The target is an Immunity MXAN-0049 protein domain-containing protein from Gammaproteobacteria, possibly just one domain of it.

Target sequence: MKFYQVFEDDNNYMTVYFDPDEVEDKRGDDDFTIFTTPQAYASDWVPLELSIKACDSPPVIPAISTWLNYLVLHESAYKALEGMLGPYGEFLPCTYQGAKFYLFNPLTIAEDLDAVMPGSVTKDDGLLASIAFDEEKLKDTPVFRTKESYICIYCTEAFKNLVEKEKLEGLRFSAKLAHV

Starting minibinder, 63 residues: GRLSFVTQIYIFFEYLKRVVKAGDKEATARLRELWKELVRPRSHKRLDSVFDQIMEVVKRALS

Co-folded model of the target and the binder:
């Protein structure tokens, strides 16, 4: 089984994000954007308006993208993936110009499953340089995070294959699991 | 080499966490303002300038 780091495809699709001023206006602070420790937000979630931006990329809205440690899902991606992802995190409703989107907040942490391979974590100037995961302990976990990086989103090959099968465009998958 | 946006965000969060734990409220407030500039990228040159300012605040706060 292969693991991948999940990124937005900002070469072919518009960038999705939340405006910090809107976040502050609706939530009072930026805790889900700045203190990205794994925690649930669904119990007091107020839907946020997405910003979608075509800085250096074509003006194509993705079906699925990333923002920080979250997946960002158009309604069609949500319907295709909710059954697989639901047990491993939460979906937080968002809007873009009246259309439905969702954030997927991954709440499954590799360390909580003892799924980081012993001795696999190295750092270069404080930056994660290597990490490896236990295939058996994560075989049923489609999307997960690590305490070694608050922004990295990891997935199994099963997740990647479903995204491709459903033709959900907007992601890039890398077999490189570290920043350096 | 120039750092990617994802790497710059990772570095920001790692150092913000340490500054908050150190209790430096002034540096924390400054980093929260710089975060607003970081998430609104206008060009690679603008991103590098914001990142340089972040690292200056971090170095002073954690030295």
């Amino acid at each position: 089984m292969k693991f991948y780091q999940v990124f937005e495809d900002d070469n072919n699709y518009m960038t999705v994000y939340f405006d910090p001023d809107e976040v502050e206006d609706k939530r009072g602070d930026d805790d889900f954007t700045i203190f990205t420790t794994p925690q649930a937000y669904a119990s007091d979630w107020v839907p946020l308006e997405l910003s979608i931006k075509a800085c250096d990329s074509p003006p194509v809205i993705p079906a699925i993208s990333t923002w920080l440690n979250y997946l960002v899902l158009h309604e069609s991606a949500y319907k295709a993936l909710e059954g697989m992802l639901g047990p491993y995190g939460e979906f937080l409703p968002c809007t873009y110009q009246g259309a439905k989107f969702y954030l997927f907040n991954p709440l499954t942490i590799a360390e909580d499953l003892d799924a980081v391979m012993p001795g696999s974590v190295t750092k270069d100037d404080g930056l994660l340089a290597s990490i490896a995961f236990d295939e058996e302990k994560l075989k049923d976990t489609p999307v997960f995070r690590t305490k070694e990086s608050y922004i990295c989103i990891y997935c199994t090959e099963a997740f990647k294959n479903l995204v491709e099968k459903e033709k959900l465009e907007g992601l890039r998958f890398s077999a490189k699991l570290a920043h350096v | 080499g120039r750092l990617s946006f994802v790497t710059q965000i990772y570095i920001f969060f790692e150092y913000l966490k340490r500054v908050v734990k150190a209790g430096d409220k002034e540096a924390t407030a400054r980093l929260r303002e710089l975060w607003k500039e970081l998430v609104r990228p206008r060009s690679h040159k603008r991103l590098d300038s914001v990142f340089d300012q972040i690292m200056e605040v971090v170095k002073r706060a954690l030295s």

The site combines a hydrophobic surface, including target Phe7, Ile34, Leu68, Leu127 and Ile151, with an acidic patch of Asp19, Asp21 and Glu24 around Pro20. The binder's first helix covers much of the hydrophobic surface, and its second reaches the acidic patch.

Every structure here, and every gain, loss or lack of change, is computed rather than measured. Each trial modifies the parent, meaning the best design so far, beginning with the starting sequence.

## Trial 1: K17I, R40N

Binder Lys17, in helix 1, rests against target Tyr150, while Arg40, in helix 2, forms salt bridges with target Asp19 and Asp21. Predicted affinity is about unchanged, and the parent stays. Ile17 keeps Tyr150 and adds target Thr36, whereas Asn40 only grazes target Lys53. Either the salt bridges contribute little here or new packing offsets their loss.

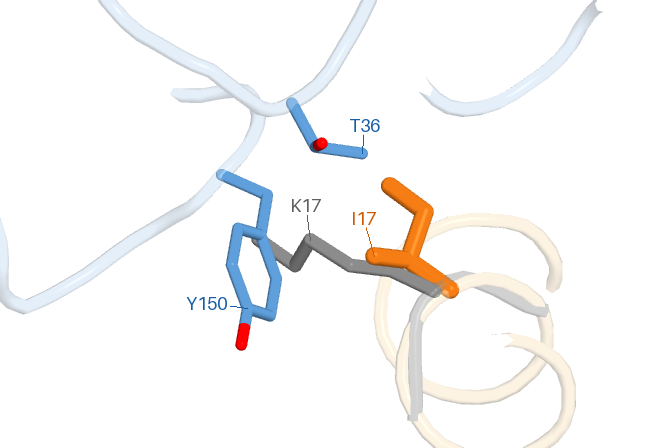
K17I beside target Thr36 and Tyr150, with the old side chain gray, the new one orange and target residues blue. Here and below, any dashes link polar atoms that lie close in one sampled model; the text counts only contacts that most of the models share.

## Trial 2: Y10L, W35V

In helix 1, binder Tyr10 contacts target Leu127, Ile151 and His179 and hydrogen-bonds to the Leu128 backbone. Trp35, in helix 2, covers target Ile34 and Leu68. The pair is predicted to weaken binding greatly and is dropped. No reliable bound arrangement emerges, plausibly because smaller aliphatic side chains replace neither the rings' surface nor the hydrogen bond.

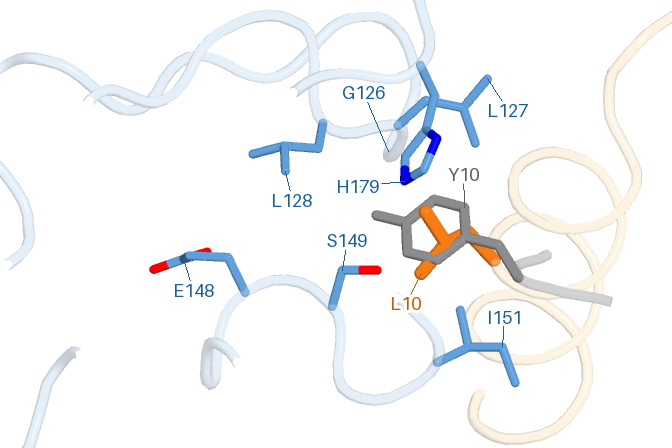
Y10L among target Leu127, Leu128, Ile151 and His179.

## Trial 3: F13N, K17M

Binder Phe13, in helix 1, lies against target Thr33, Ile34, Thr36 and Leu68, and Lys17 meets target Tyr150. The variant is level with the parent by the score and is not kept. Asn13 contacts target Leu68 and Ile151, and Met17 reaches Thr36 and Tyr150. The ring at position 13 appears replaceable, at least alongside Met17.

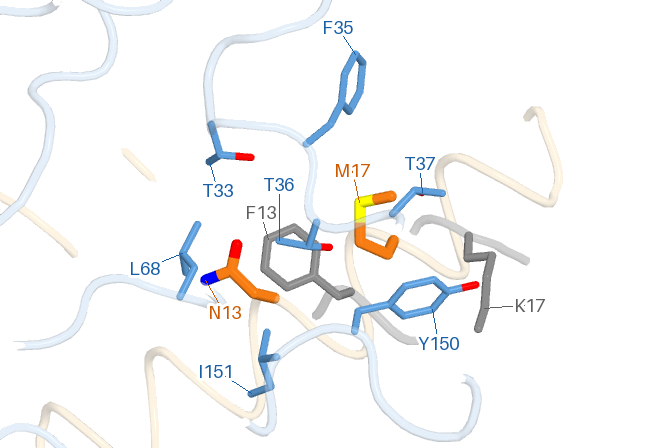
F13N and K17M with target Thr36, Leu68, Tyr150 and Ile151.

## Trial 4: Y10F, R32G, R40W

These swaps remove the binder Tyr10 hydroxyl that bonds to target Leu128, the Arg32 side chain that touches target Ile34, and the Arg40 charge facing the acidic patch. Predicted affinity decreases sharply, so the parent stands. The binder cannot be placed with confidence. A lost hydrogen bond, a flexible glycine in helix 2 and a bulky ring beside acids could each contribute.

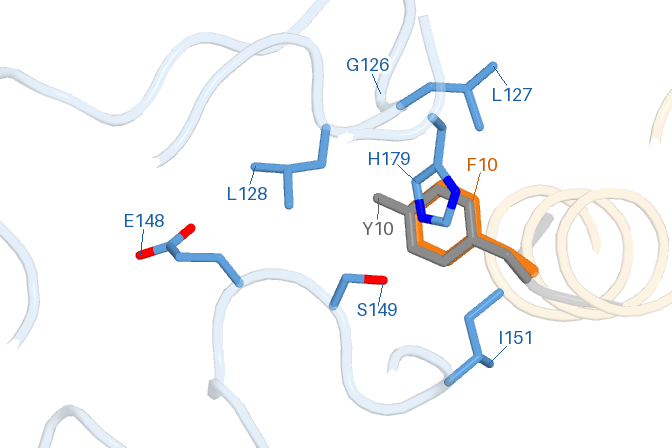
Y10F near target Leu127, Leu128 and His179.

## Trial 5: R32T, P41Q

Binder Arg32 leans on target Ile34, and Pro41, in the loop after helix 2, skims target Lys53 and Cys55. Predicted binding holds roughly steady, leaving the parent in place. Thr32 meets target Asp30, while Gln41 finds no lasting partner. Neither original side chain seems essential.

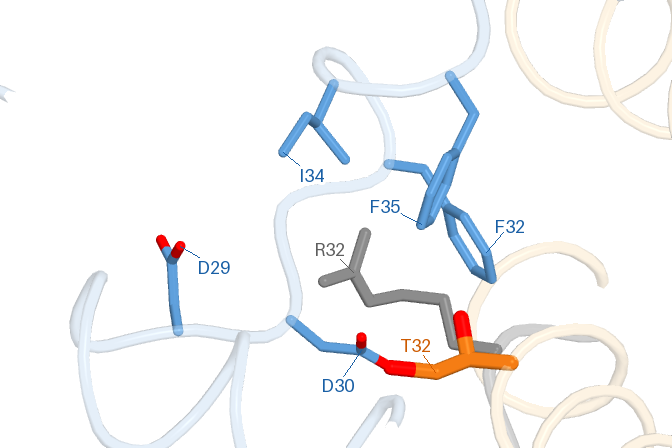
R32T beside target Asp30 and Ile34.

## Trial 6: V6I, R32N

Binder Val6, early in helix 1, touches target Phe7, and Arg32 touches target Ile34. By the score the variant is comparable, and the parent is retained. Ile6 adds target Ile151, Asn32 has no steady contact, and the binder shifts, separating its Phe13 from target Leu68. Gains and losses may cancel.

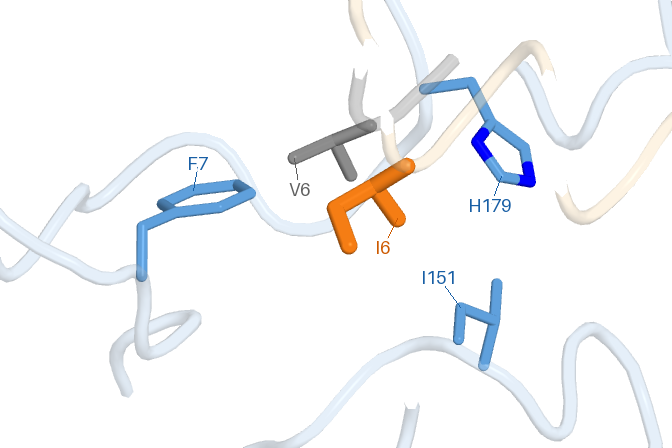
V6I with target Phe7, Ile151 and His179.

## Trial 7: F13L, R18M, P41I

Binder Phe13 sits against the surface around target Ile34 and Leu68. Arg18, in helix 1, brushes target Gly126, and Pro41 brushes target Lys53 and Cys55. Together the swaps are predicted to weaken binding, and none is kept. The bound position is uncertain, so contacts cannot explain the result.

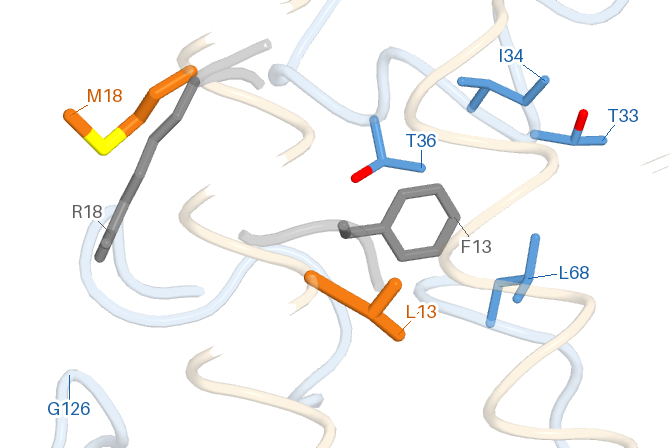
F13L and R18M overlaid on the parent's pose, near target Ile34, Leu68 and Gly126.

## Trial 8: F13Y, R40N

Binder Phe13, next to target Ile34 and Leu68, gains a hydroxyl, and Arg40 loses the charge that pairs with target Asp19 and Asp21. The variant is inferior by the score and is set aside. It has no dependable pose. Because R40N is tolerated in trial 1, a poorly accommodated hydroxyl is a reasonable suspect, though it is not tested alone.

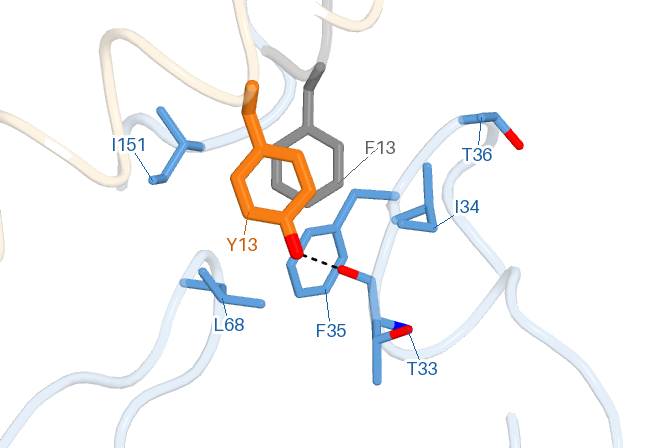
F13Y among target Thr33, Ile34, Thr36 and Leu68.

## Trial 9: E14V, P41A

Binder Glu14, in helix 1, makes glancing contact with target Glu148, Ser149 and Tyr150, as Pro41 does with target Lys53 and Cys55. Predicted affinity increases, and this variant becomes the parent. Val14 settles against target Leu127, and the Ala41 backbone hydrogen-bonds to Lys53. Binder Tyr15 gains a hydrogen bond to target Asp125, while Lys36 loses its bridge to target Asp21. Removing an acid near Glu148 may help, as may freeing the loop from proline's constraints.

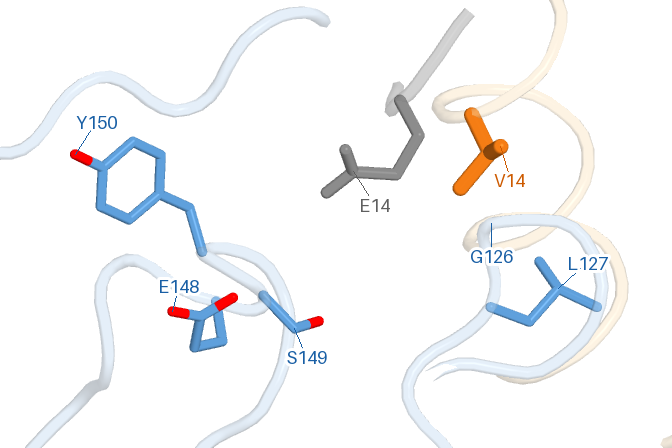
E14V beside target Leu127, Glu148 and Tyr150.

## Trial 10: R32E, K36S

In helix 2 of the new parent, Arg32 pairs with target Asp30, while Lys36 lies over target Pro20 and pairs with Glu24. A large decrease in predicted affinity rules out the pair. No trustworthy pose results. Removing two positive charges and adding a negative one probably suits this acidic surface poorly.

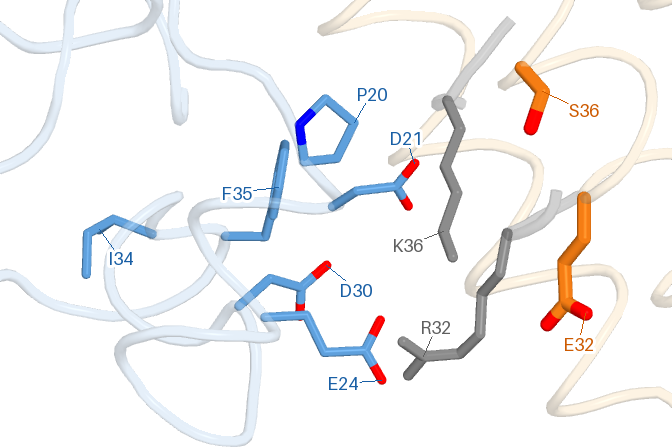
R32E and K36S with target Pro20, Glu24 and Asp30.

## Trial 11: T7D, V39R

Binder Thr7, in helix 1, just reaches target His179. Val39, in helix 2, contacts target Tyr17 and Pro20, and its backbone hydrogen-bonds to target Lys53. The variant is far inferior by the score, so the parent remains. Asp7 hydrogen-bonds to His179, but Arg39 retains only Pro20, and the binder shifts, pulling its Phe13 off target Leu68 and Ile151. A long, charged side chain may fit badly where valine sits.

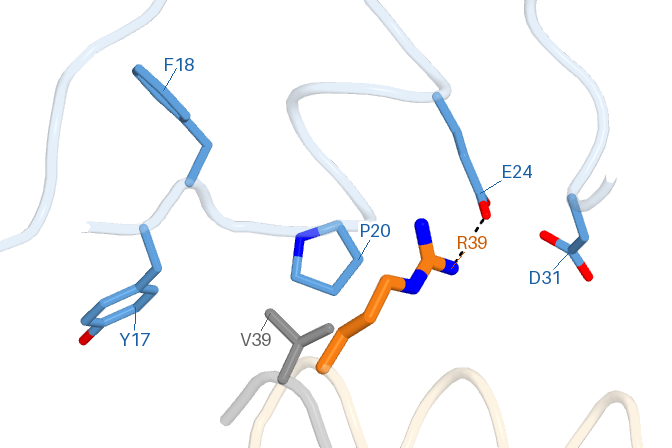
V39R near target Tyr17, Pro20 and Glu24.

## Trial 12: R18Y, K36L, R40Q

Binder Arg18 grazes target Asp125, Lys36 engages target Pro20 and Glu24, and Arg40 bridges to target Asp19 and Asp21. These swaps are predicted to weaken binding substantially and are discarded. The placement is unresolved. As in trial 10, losing two positive charges opposite target acids is a plausible cause.

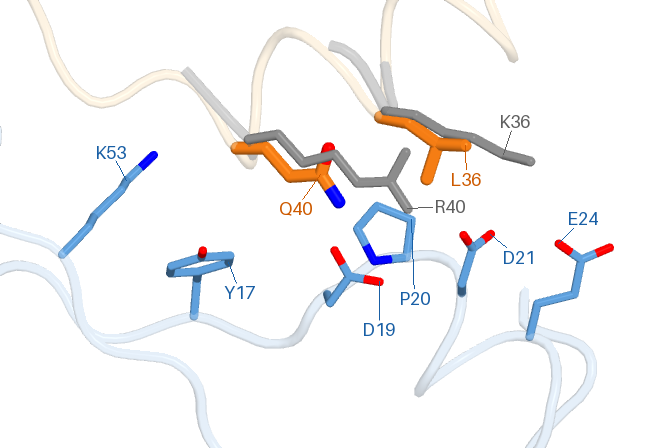
K36L and R40Q overlaid on the parent's pose, facing target Asp19, Pro20, Asp21 and Glu24.

## Trial 13: F5N, R42F

Binder Phe5, in helix 1, lightly touches target Glu8, and loop residue Arg42 skirts target Tyr17, Lys53 and Cys55. Predicted affinity decreases steeply, and the parent is unchanged. Asn5 and Phe42 only brush target Asp10 and Thr15, respectively. Binder Phe13, Tyr15 and Val39 lose their respective contacts with target Leu68, Asp125 and Tyr17, suggesting an indirect effect on how the helices sit.

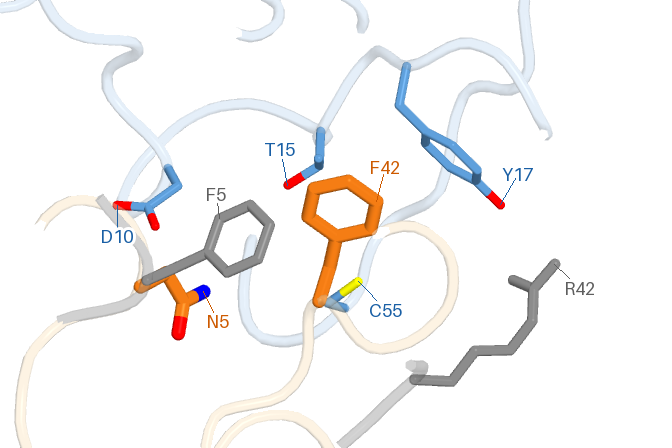
F5N and R42F with target Asp10, Thr15, Tyr17 and Cys55.

## Trial 14: K17I, W35T

In this parent, Lys17 has no stable target contact, and Trp35 rests on target Leu68. The pair is inferior by the score and is not adopted. Neither new side chain holds a target contact. With K17I tolerated in trial 1, loss of the tryptophan's broad surface is the likelier cause.

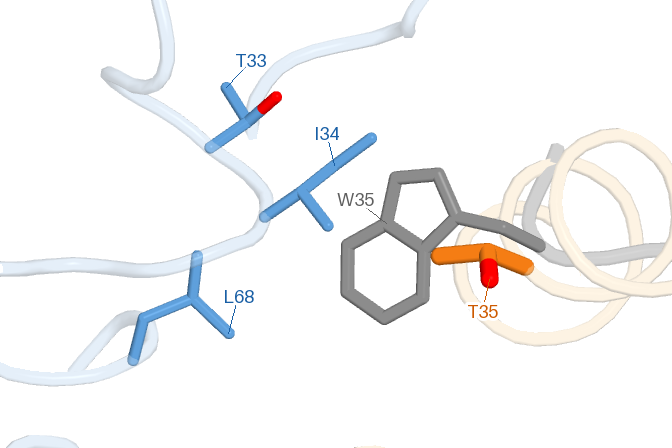
W35T beside target Thr33, Ile34 and Leu68.

## Trial 15: K36R, A41Y

Binder Lys36 meets target Pro20 and Glu24, and the Ala41 backbone bonds to target Lys53. Binding is predicted to weaken greatly, so the parent stays. Arg36 keeps both contacts and adds a bridge to target Asp21. However, both binder backbone bonds to Lys53 disappear, as do the Val14 and Tyr15 contacts with target Leu127 and Asp125. Bulky Tyr41 may unseat the loop, outweighing the added salt bridge.

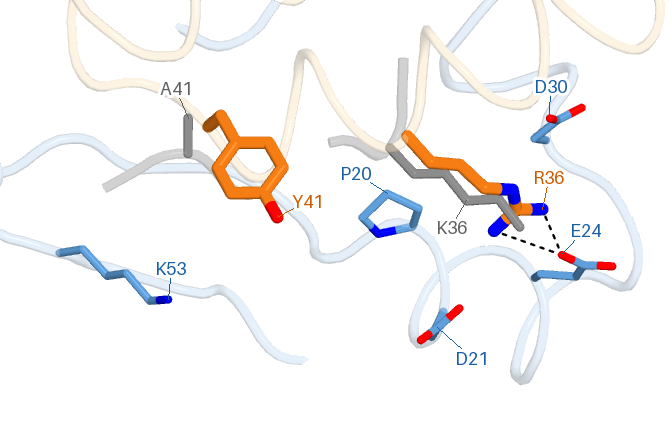
K36R and A41Y with target Pro20, Asp21, Glu24 and Lys53.

## Trial 16: S4A, L47Q

Neither binder Ser4, in the opening loop, nor Leu47, in helix 3, touches the target consistently. The variant is far superior by the score and becomes the parent. Gln47 now contacts target Cys55, while Ala4 still has no steady partner. That modest change hardly explains the gain, and an effect on the binder's own conformation is possible.

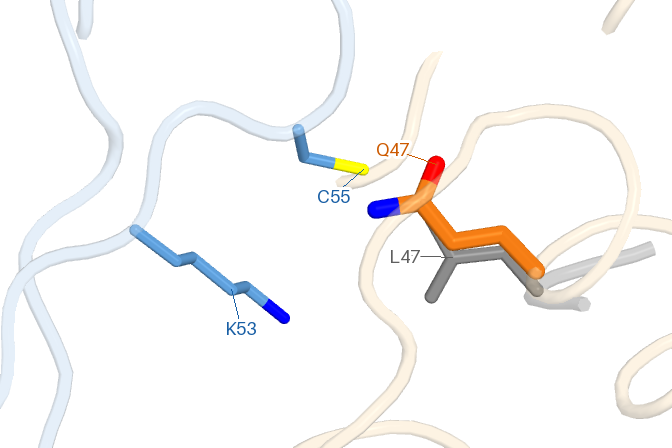
L47Q near target Lys53 and Cys55.

## Trial 17: I9A, L16Q, R18S

All three swaps lie in binder helix 1. Ile9 grazes target Trp67, Leu68 and Ile151, Leu16 has no regular target partner, and Arg18 now forms a salt bridge and a hydrogen bond with target Asp125. The combination is predicted to strengthen binding and is carried forward. Ala9 still brushes Leu68 and Ile151, while Gln16 and Ser18 make no steady contact. Binder Arg2 newly engages target Asp10 and Asn11, and Ala4 meets target Phe7. Closer seating of the binder's N-terminus may outweigh contacts lost at Asp125 and Leu68.

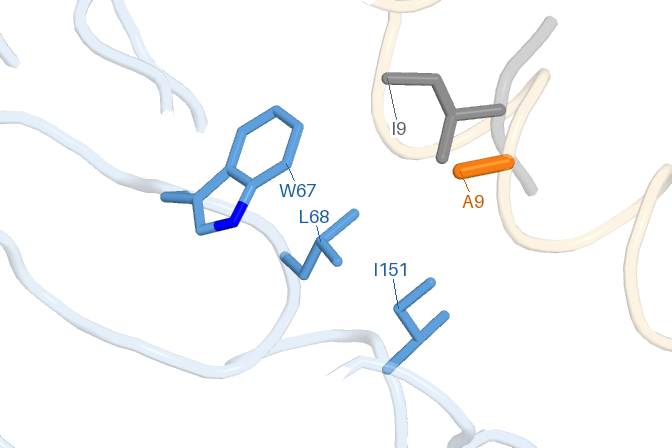
I9A with target Trp67, Leu68 and Ile151.

## The resulting design

The best design comes from trial 17 and carries S4A, I9A, E14V, L16Q, R18S, P41A and L47Q. Its predicted affinity is far above that of the start, and its interface is modelled with confidence.

Final sequence: GRLAFVTQAYIFFVYQKSVVKAGDKEATARLRELWKELVRARSHKRQDSVFDQIMEVVKRALS

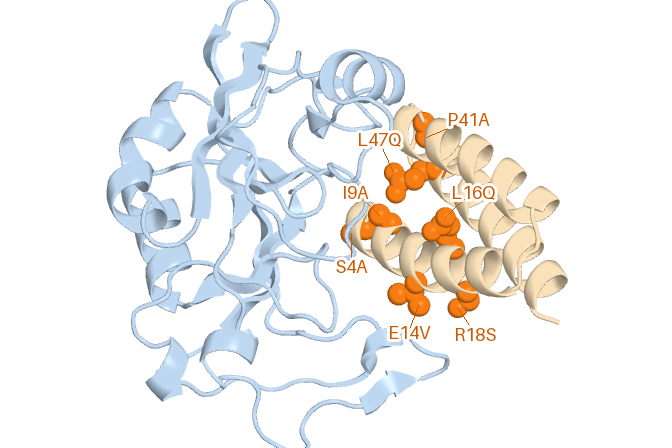
The whole final complex, with the target pale blue, the binder pale orange and side chains that differ from the start as orange spheres.

## What this target wants

The predictions favor a largely hydrophobic face on binder helix 1. Tyr10 lies among target Leu127, Ser149, Ile151 and His179 and hydrogen-bonds to the Leu128 backbone. Binder Ile11, Val14 and Tyr15 surround target Leu127, while Phe5, Val6 and Phe13 together cover target Phe7, Trp67, Leu68 and Ile151.

On helix 2, they favor a large aromatic at 35 against target Leu68, compact Val39 against target Tyr17, Pro20 and Trp67, and positive charge toward the acidic patch, supplied by Lys36 and Arg40. A small residue at 41 appears to suit the backbone bonds to target Lys53. Binder Arg2 and His44 extend the interface to target Asp10, Asn11, Cys55 and Asp56. Ala4 and Gln47 are favored as a pair, for unclear reasons.

The predictions argue against shrinking binder Tyr10 or Trp35, stripping several positive charges from helix 2, placing arginine at 39 or a bulky hydrophobic residue at 41, and combining F5N with R42F. Because every trial combines swaps, these preferences for individual positions remain inferences.